Designing a nanobody against a 2Fe-2S ferredoxin-type protein

A surface that mixes greasy side chains with charges, hydroxyls and exposed backbone poses a chemical problem: a binder has to cover the nonpolar parts while compensating the polar groups for the water they lose. The site considered here, formed mostly by loops and a helical stretch, belongs to a 2Fe-2S ferredoxin-type domain-containing protein from Chlorobiales. All structures and binding outcomes below are computed predictions, not measurements.

Target sequence: MRIEITVRYGNGKEKCVTIETENVTQRSLQDLALDEGVQIGGACGGIGLCTTCRVQVTRGAEHLPPLTRAEKEFLAQKLLNSQERLACQIAPQSDLSVVLDK

Starting nanobody sequence: QVQLVESGGGLVQPGGSLRLSCAASGSISKFYFLGWYRQAPGEQRESVASMILSFLLHYADSVKGRFTISRDNAKNTVALQMNSLKPEDTAVYYCHAIRLEGGRDTEYWGQGTQVTVSS

A model of the two together, with the target as the first chain:
């Protein structure tokens, strides 16, 4: 599977990181990104109770697990929008493209 | 801009109690995340207790049943009641708060307050 991470900086600069793997993993997107030197949030320690690890999913959302209880509450409170997920709560199972705003 | 200032730390015997308080220089009602973290020497900082959206509570397994997080919006404080303290609870305790500002998470941290549990 191929995972694409686009990091947008507030100055208009972008960095694209591609992760290619032959195997499905139980590791979160947050952990996989960190292995490539991309920090995605982490204020709550990866337990899914804050939105600092938010990413916008631009491709592959249909293959992600259902929203967690916390993600549903954040959506209801408008702390997430319908295109966003918490990177620490998704373990990619197929091709995925995300955008991270820094 | 918000500043967080912890207080209430100190030296206590095992089995004792302490109440930590975190005073905010602005309204805490705007924060969707309020929490307490601790760091022992040589350890990574760890989450102790969190209050999300004013009602979702999370506690580290090591403190469940002993610690209680609470908030007072009128006083702009968040508190951590620590009962049945153990030597392994010895750490610097940090107040942590997160709110959404212009579509981005903004994190605030206090300076920390020392808690020492020793006989």
């Amino acid at each position: 599977m191929r995972i694409e991470i686009t990091v947008r900086y507030g100055n208009g600069k972008e960095k694209c990181v591609t992760i290619e793997t032959e195997n499905v993993t139980q590791r979160s997107l947050q952990d996989l990104a960190l292995d490539e030197g991309v920090q995605i949030g982490g204020a709550c320690g990866g337990i899914g109770l804050c939105t600092t690890c938010r990413v916008q999913v631009t491709r592959g959302a249909e293959h992600l697990p259902p929203l967690t209880r916390a993600e549903k509450e954040f959506l209801a409170q408008k702390l997430l929008n319908s295109q966003e997920r918490l990177a620490c709560q998704i373990a990619p199972q197929s091709d995925l493209s995300v955008v991270l705003d820094k | 801009q918000v500043q967080l200032v912890e207080s209430g730390g100190g030296l206590v015997q095992p089995g004792g109690s302490l109440r930590l308080s975190c005073a905010a220089s602005g309204s805490i009602s705007k924060f969707y995340f309020l929490g307490w973290y601790r760091q022992a020497p040589g350890e990574q900082r760890e989450s102790v207790a969190s209050m999300i959206l004013s009602f979702l509570l999370h506690y580290a397994d090591s403190v469940k049943g002993r610690f209680t997080i609470s908030r007072d919006n009128a006083k702009n404080t968040v508190a951590l009641q620590m009962n049945s303290l153990k030597p392994e609870d010895t750490a610097v305790y940090y107040c942590h708060a997160i709110r959404l500002e212009g579509g981005r998470d903004t994190e605030y941290w206090g300076q920390g307050t020392q808690v020492t549990v020793s006989s």

Residues are numbered sequentially along each chain, not by an antibody scheme. Mutations are always in the binder, whose recognition loops are CDR1, CDR2 and CDR3. Each design is made from, and compared with, the best design so far, called the template.

Q: Leu100 in CDR3 rests against target Leu79. What does Leu100→Arg do to predicted affinity?

A: It raises it greatly, and this design becomes the template. Arg100 keeps the packing and adds hydrogen bonds to target Thr51 and the Leu79 backbone. Elsewhere, binder Leu56 meets target Arg69 and Ala70, the binder's Gly103 backbone bonds to target Arg54, and binder Glu107 leaves target Thr52. Arginine's long stem probably stands in for leucine while its tip donates hydrogen bonds, outweighing the like charge of nearby target Arg54.

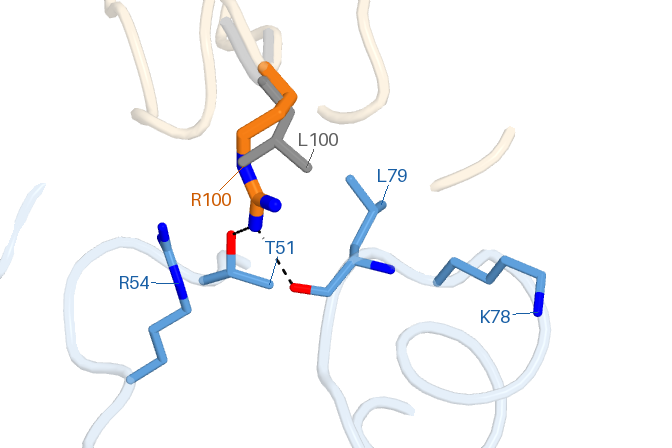
Leu100→Arg, with the old side chain gray, the new one orange, and target Thr51, Arg54, Lys78 and Leu79 blue. In every panel, a dashed line is a polar contact in that particular model; the text goes by what most predictions agree on, which may be fewer bonds.

Q: His58 in CDR2 lies on target Ile47 and Leu49. Following His58→Tyr, how does the binder compare with the template?

A: It is predicted to bind comparably, so the template stays. Tyrosine covers the same two residues, although binder Leu56 loses touch with target Glu73. One flat ring seems to serve as well as the other.

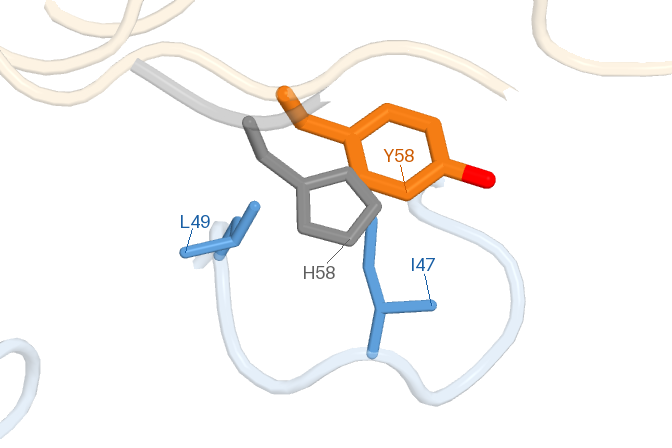
His58→Tyr beside target Ile47 and Leu49.

Q: Leu57 in CDR2 has no lasting contact with the target. Does Leu57→Thr weaken the interaction?

A: No, the modelled interaction is essentially unaffected, and the mutation is not kept. Threonine does not engage the target either, which probably explains the result. A lost contact between binder Leu56 and target Ala70 has no evident cost.

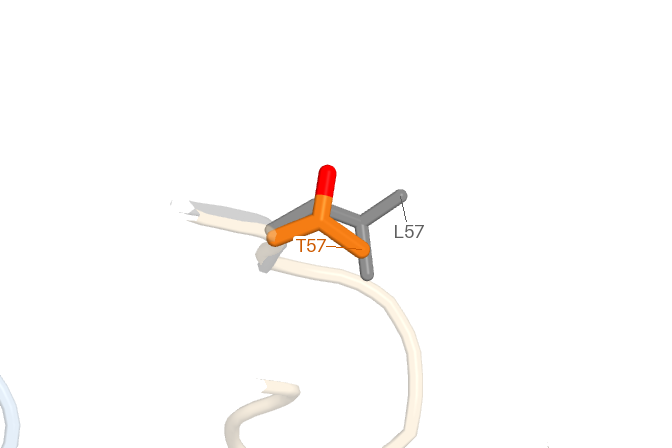
Leu57→Thr, with no target residue near enough to be drawn.

Q: His58→Arg replaces the ring on target Ile47 and Leu49 with a charged chain. Would this variant be preferred over the template?

A: No, the template is predicted to bind better. Arginine still touches both residues, but binder Phe33 loses target Leu49 and binder Leu56 loses target Glu73. A flexible, charged side chain may suit this nonpolar patch less well than a ring.

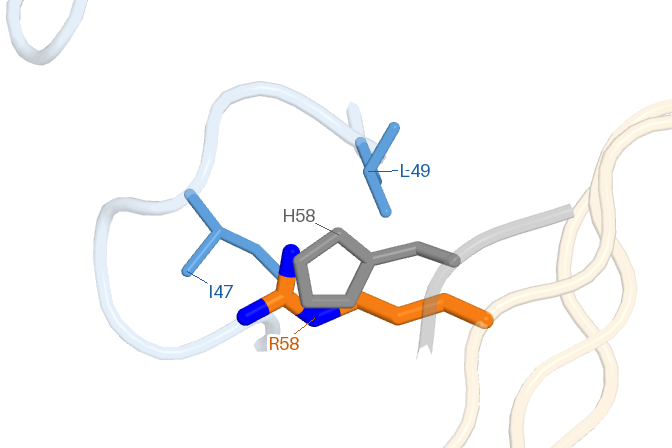
His58→Arg beside target Ile47 and Leu49.

Q: Asp105 in CDR3 sits against target Thr51 and Thr52, hydrogen bonds to the former and to the latter's backbone, and forms a salt bridge with target Arg54. In the model, does Asp105→Ala tighten or loosen the complex?

A: It loosens the modelled complex greatly, and Asp105 stays. The variant cannot be placed reliably on the target, so its contacts are unknown. A methyl group offers neither hydrogen bonds nor charge, the likely reason for the loss.

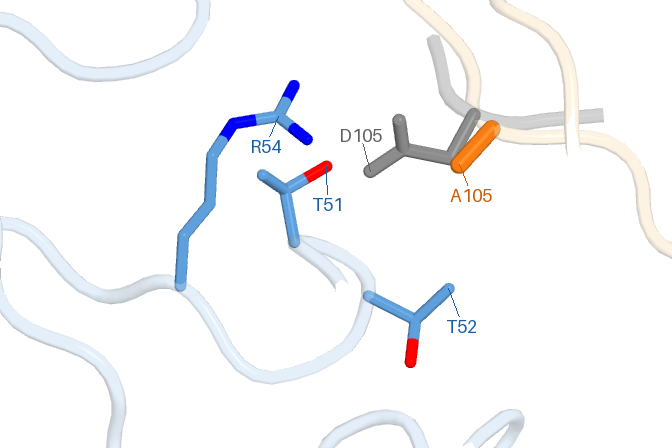
Asp105→Ala with target Thr51, Thr52 and Arg54.

Q: Gly103 in CDR3 hydrogen bonds through its backbone to target Arg54. Does Gly103→Glu render the binder less effective?

A: No, it is predicted to be about equally effective, and the template is unchanged. The backbone bond survives, but the glutamate forms no salt bridge. Placing an acid near an arginine does not ensure that they pair.

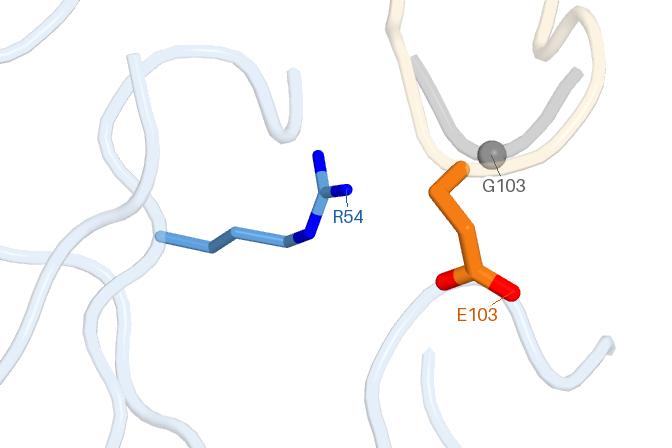
Gly103→Glu near target Arg54.

Q: Binder Phe33 touches target Leu49, binder Arg100 bonds to target Thr51 and the Leu79 backbone, and binder Glu107 rests on target Ala43. What does Phe33→Tyr + Arg100→Leu + Glu107→Gln do to affinity?

A: It lowers predicted affinity, and the template stands. Tyr33 touches target Cys50 instead, Leu100 retains only the packing against Leu79, and Gln107 just grazes target Ala43 and Thr52. Binder Tyr32 and Ile98 gain packing, but Leu56 comes away from the target's helix. Losing the arginine's hydrogen bonds is a plausible cause, though this design cannot separate the three mutations.

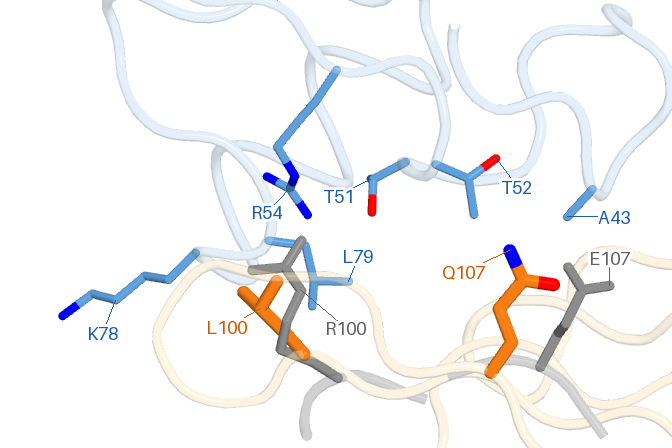
Arg100→Leu + Glu107→Gln among target Ala43, Thr51, Thr52, Arg54 and Leu79.

Q: Tyr32 in CDR1 hydrogen bonds to target Thr51 and nestles among Cys50, Phe74 and Leu79. Binder Phe55 touches target Glu73, and binder His58 covers target Ile47 and Leu49. Following Tyr32→Phe + Phe55→Arg + His58→Val, how does the binder compare with the template?

A: It is predicted to bind worse and is set aside. Arg55 gains a salt bridge with target Glu73, but Phe32 lacks the hydrogen bonds to Thr51, and Val58 reaches only Leu49. Binder Leu56 also loses target Ala70 and Glu73. Together these losses appear to outweigh the new charge pair, with no single mutation shown to be responsible.

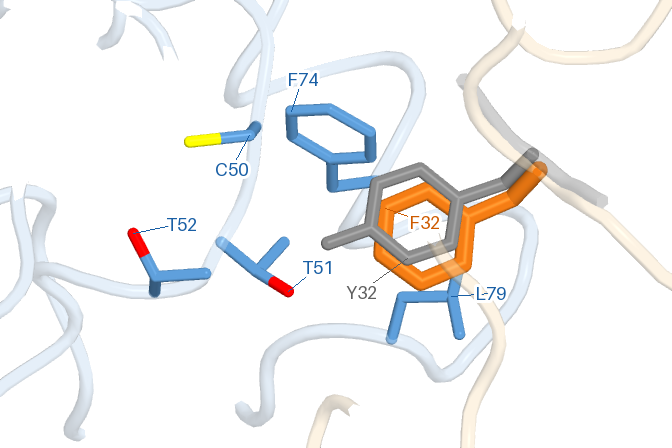
Tyr32→Phe among target Cys50, Thr51, Thr52, Phe74 and Leu79.

Q: Asp105→Leu puts a nonpolar side chain of similar shape where aspartate engages target Thr51, Thr52 and Arg54. Does it weaken the interaction?

A: Yes, the predicted interaction is far weaker, and the template keeps aspartate. No dependable bound arrangement emerges. Since leucine and alanine both fare badly, the position probably needs aspartate's polar chemistry, and filling the space is not enough.

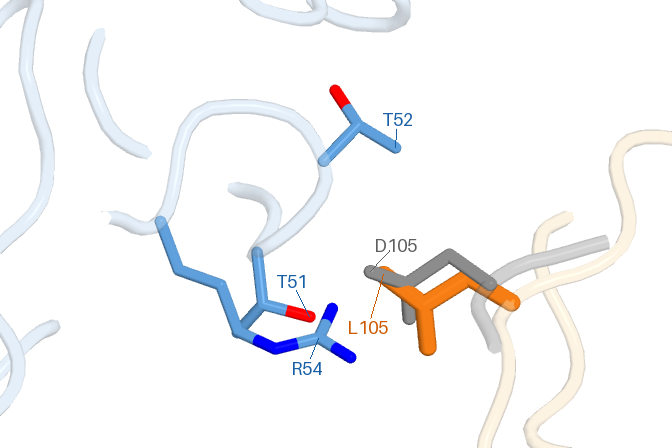
Asp105→Leu, laid onto the template's pose, with target Thr51, Thr52 and Arg54.

Q: Binder Ile52 in CDR2 presses against target Leu49 and Phe74. Would the Ile52→Thr variant be preferred over the template?

A: Yes, it is predicted to bind better and becomes the template. The threonine keeps Leu49 but loses Phe74, and binder Leu53 gives up its packing on target Glu73, Phe74 and Gln77. In exchange, binder Ser54 hydrogen bonds to target Glu73, while binder Tyr32 and Phe33 gain packing on target Thr51 and Cys50, respectively. A smaller, more polar residue may let CDR2 settle more favorably beside the glutamate.

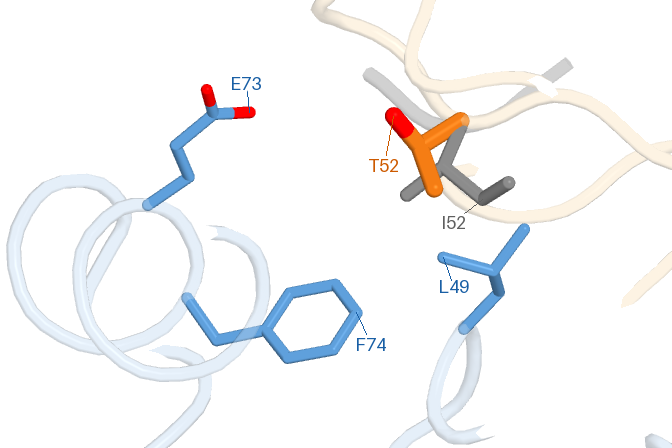
Ile52→Thr with target Leu49, Glu73 and Phe74.

Q: In this template, binder His58 touches only target Ile47. Does His58→Met tighten or loosen the modelled complex?

A: It loosens the modelled complex, so histidine stays. Methionine touches Ile47 too, and the contacts do not explain the difference.

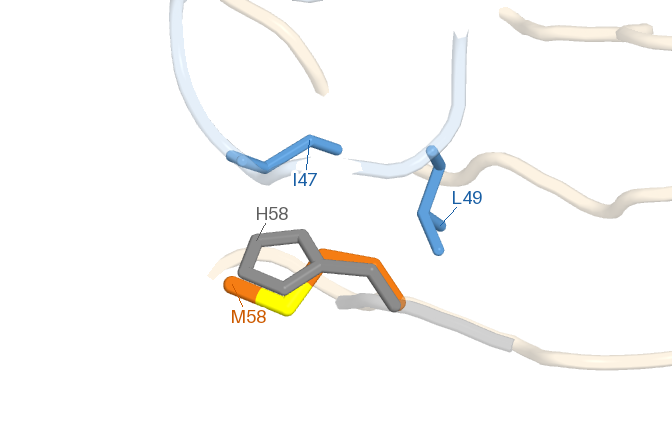
His58→Met beside target Ile47 and Leu49.

Q: Leu56 in CDR2 lies against target Leu49, Arg69, Ala70 and Glu73. Does Leu56→Val render the binder less effective?

A: No, it is expected to bind about equally well, and is not carried forward. Valine keeps all those partners except Glu73. That glutamate trades its hydrogen bond with binder Ser54 for bonds with binder Thr52 and the Leu53 backbone, and binder Thr52 reaches target Phe74. The gains and losses seem to cancel.

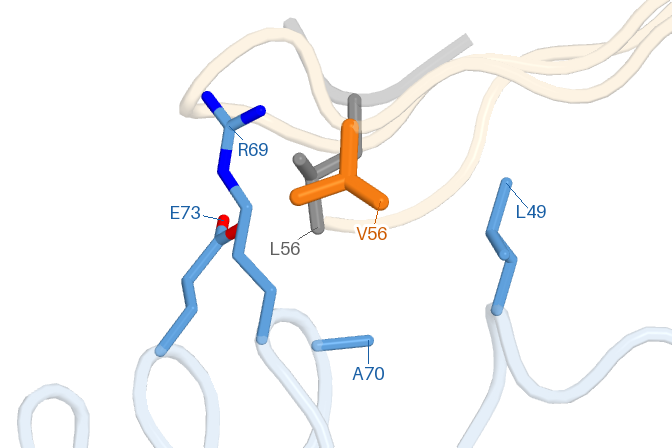
Leu56→Val with target Leu49, Arg69, Ala70 and Glu73.

Q: Binder Phe33 now covers target Cys44, Leu49 and Cys50, while binder Arg100 still engages target Thr51 and Leu79, and binder Glu107 touches target Ala43. What does Phe33→Tyr + Arg100→Leu + Glu107→Gln do to this template's affinity?

A: It lowers predicted affinity greatly, and none of the mutations is kept. Tyr33 and Gln107 preserve their predecessors' contacts. Leu100, however, loses the hydrogen bonds to target Thr51 and the Leu79 backbone, and the bond from binder Gly103 to target Arg54 disappears. This points to position 100, in agreement with the earlier Leu100→Arg result, although the other mutations may contribute.

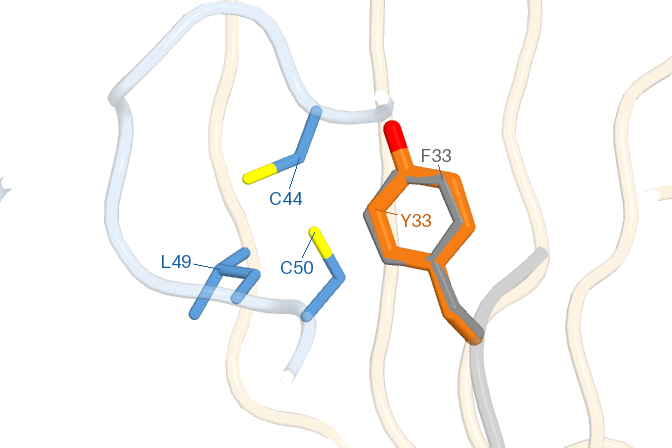
Phe33→Tyr with target Cys44, Leu49 and Cys50.

Q: Binder His58 still rests on target Ile47. Following His58→Arg in this background, how does the binder compare with the template?

A: It is predicted to bind worse and is dropped. Arginine keeps the contact and even adds a hydrogen bond to the Ile47 backbone, so the contacts alone do not account for the loss. Taken with the methionine result, it suggests that flexible chains serve less well here than rigid rings.

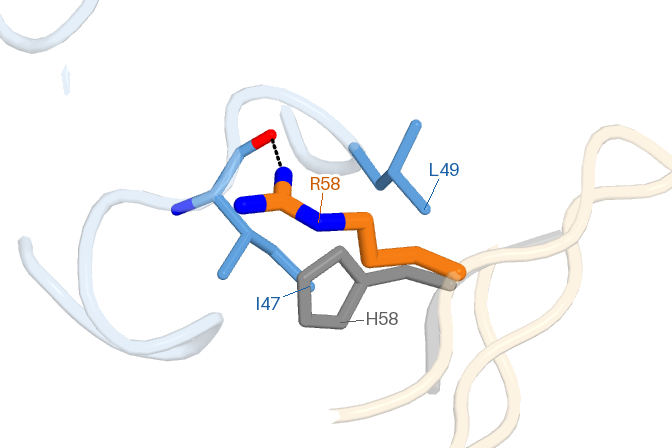
His58→Arg near target Ile47 and Leu49.

Q: Binder Ser54 hydrogen bonds to target Glu73 and Gln77, binder Leu56 lies against target Leu49, Arg69, Ala70 and Glu73, and binder His58 touches target Ile47. Does Ser54→Asn + Leu56→Ile + His58→Tyr weaken the interaction?

A: No, the predicted interaction tightens, and this design becomes the template. Ile56 and Tyr58 keep the same partners. Asn54 gives up Gln77 but leans on Glu73 and bonds to it through its own backbone. Binder Thr52 and the Leu53 backbone also gain hydrogen bonds to Glu73, and that threonine meets target Phe74. Better enclosure of the glutamate may help, but similar bonds appeared with Leu56→Val without benefit, so the credit goes to the combination.

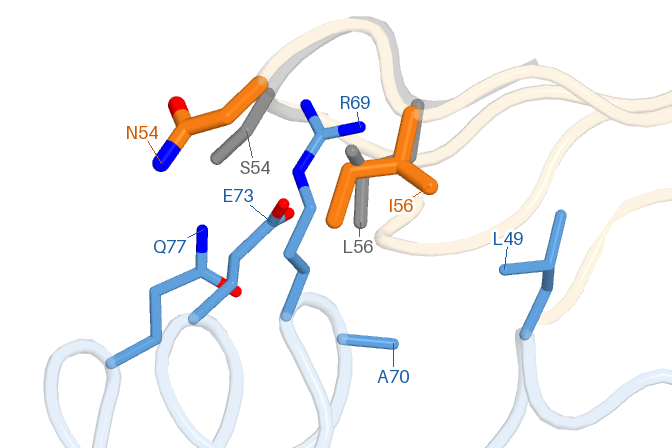
Ser54→Asn + Leu56→Ile with target Leu49, Arg69, Ala70, Glu73 and Gln77.

Q: Binder Phe33 covers target Cys44, Leu49 and Cys50, whereas binder Phe55 and Arg99 have no persistent target contact in this template. Would the Phe33→Tyr + Phe55→Gly + Arg99→Ser variant be preferred?

A: No, neither design is predicted to bind better, so the template stays. Tyr33 covers the same residues, and Gly55 and Ser99 do not engage the target. The interface apparently changes too little to matter.

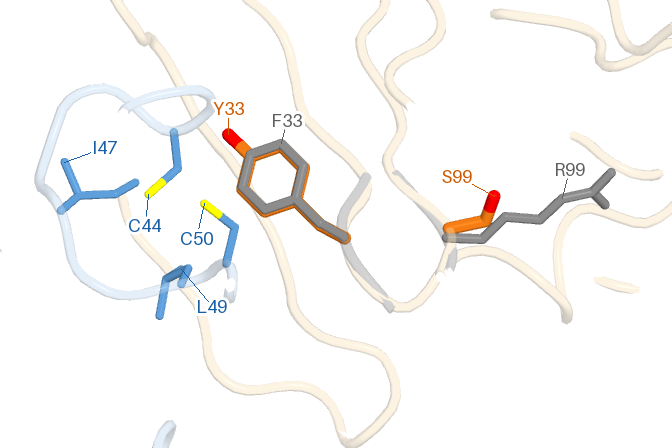
Phe33→Tyr + Arg99→Ser with target Cys44, Ile47, Leu49 and Cys50.

Q: Binder Asp105 still hydrogen bonds to target Thr51 and the Thr52 backbone and pairs with target Arg54. In the model, does Asp105→Gln tighten or loosen the complex?

A: It loosens the modelled complex greatly, and aspartate is retained. The model finds no trustworthy placement for this variant. Glutamine can form hydrogen bonds but is longer and neutral, so, alongside alanine and leucine, it suggests that aspartate's charge, perhaps with its short reach, is what matters.

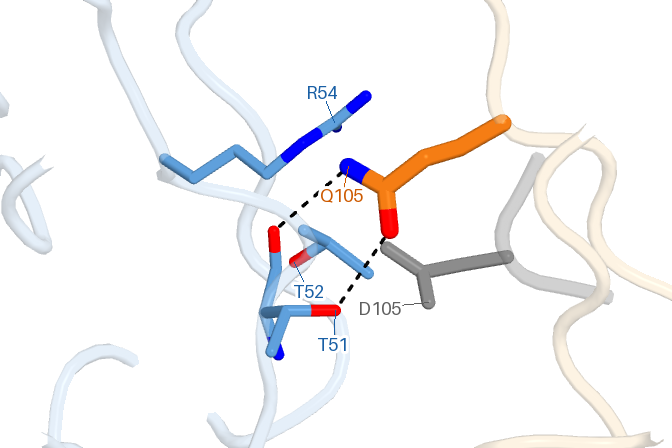
Asp105→Gln with target Thr51, Thr52 and Arg54.

The best design overall carries Ile52→Thr + Ser54→Asn + Leu56→Ile + His58→Tyr + Leu100→Arg. It is predicted to bind far better than the starting nanobody, with moderate confidence in the modelled interface.

Final nanobody sequence: QVQLVESGGGLVQPGGSLRLSCAASGSISKFYFLGWYRQAPGEQRESVASMTLNFILYYADSVKGRFTISRDNAKNTVALQMNSLKPEDTAVYYCHAIRREGGRDTEYWGQGTQVTVSS

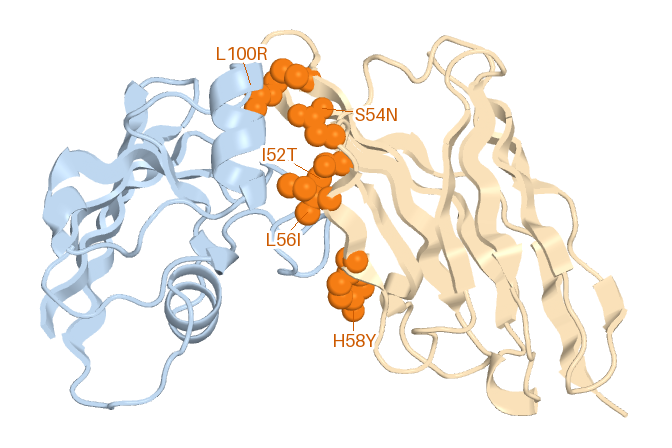
The whole final complex, with the target pale blue, the binder pale orange, and side chains that differ from the start as orange spheres.

The predictions favor a binder whose CDR3 meets target Thr51, Thr52 and Arg54 with well-placed polar groups. Binder Asp105 supplies hydrogen bonds and a salt bridge, and binder Arg100 links target Thr51 to the Leu79 backbone. In CDR1, aromatic rings at positions 32 and 33 cover the surface around target Cys50. The Tyr32 hydroxyl looks worth keeping, though it is never removed alone, while position 33 appears to accept phenylalanine or tyrosine.

In CDR2, the predictions favor threonine over isoleucine at binder position 52, together with Asn54, Ile56 and Tyr58 as a set. This places hydrogen bond donors around target Glu73, a branched nonpolar side chain against the helix, and a flat ring on target Ile47. Binder positions 55, 57, 99 and 103 tolerate some change without predicted gain. The things to avoid are neutral replacements for Asp105, a return to leucine at position 100, and long, flexible side chains at position 58.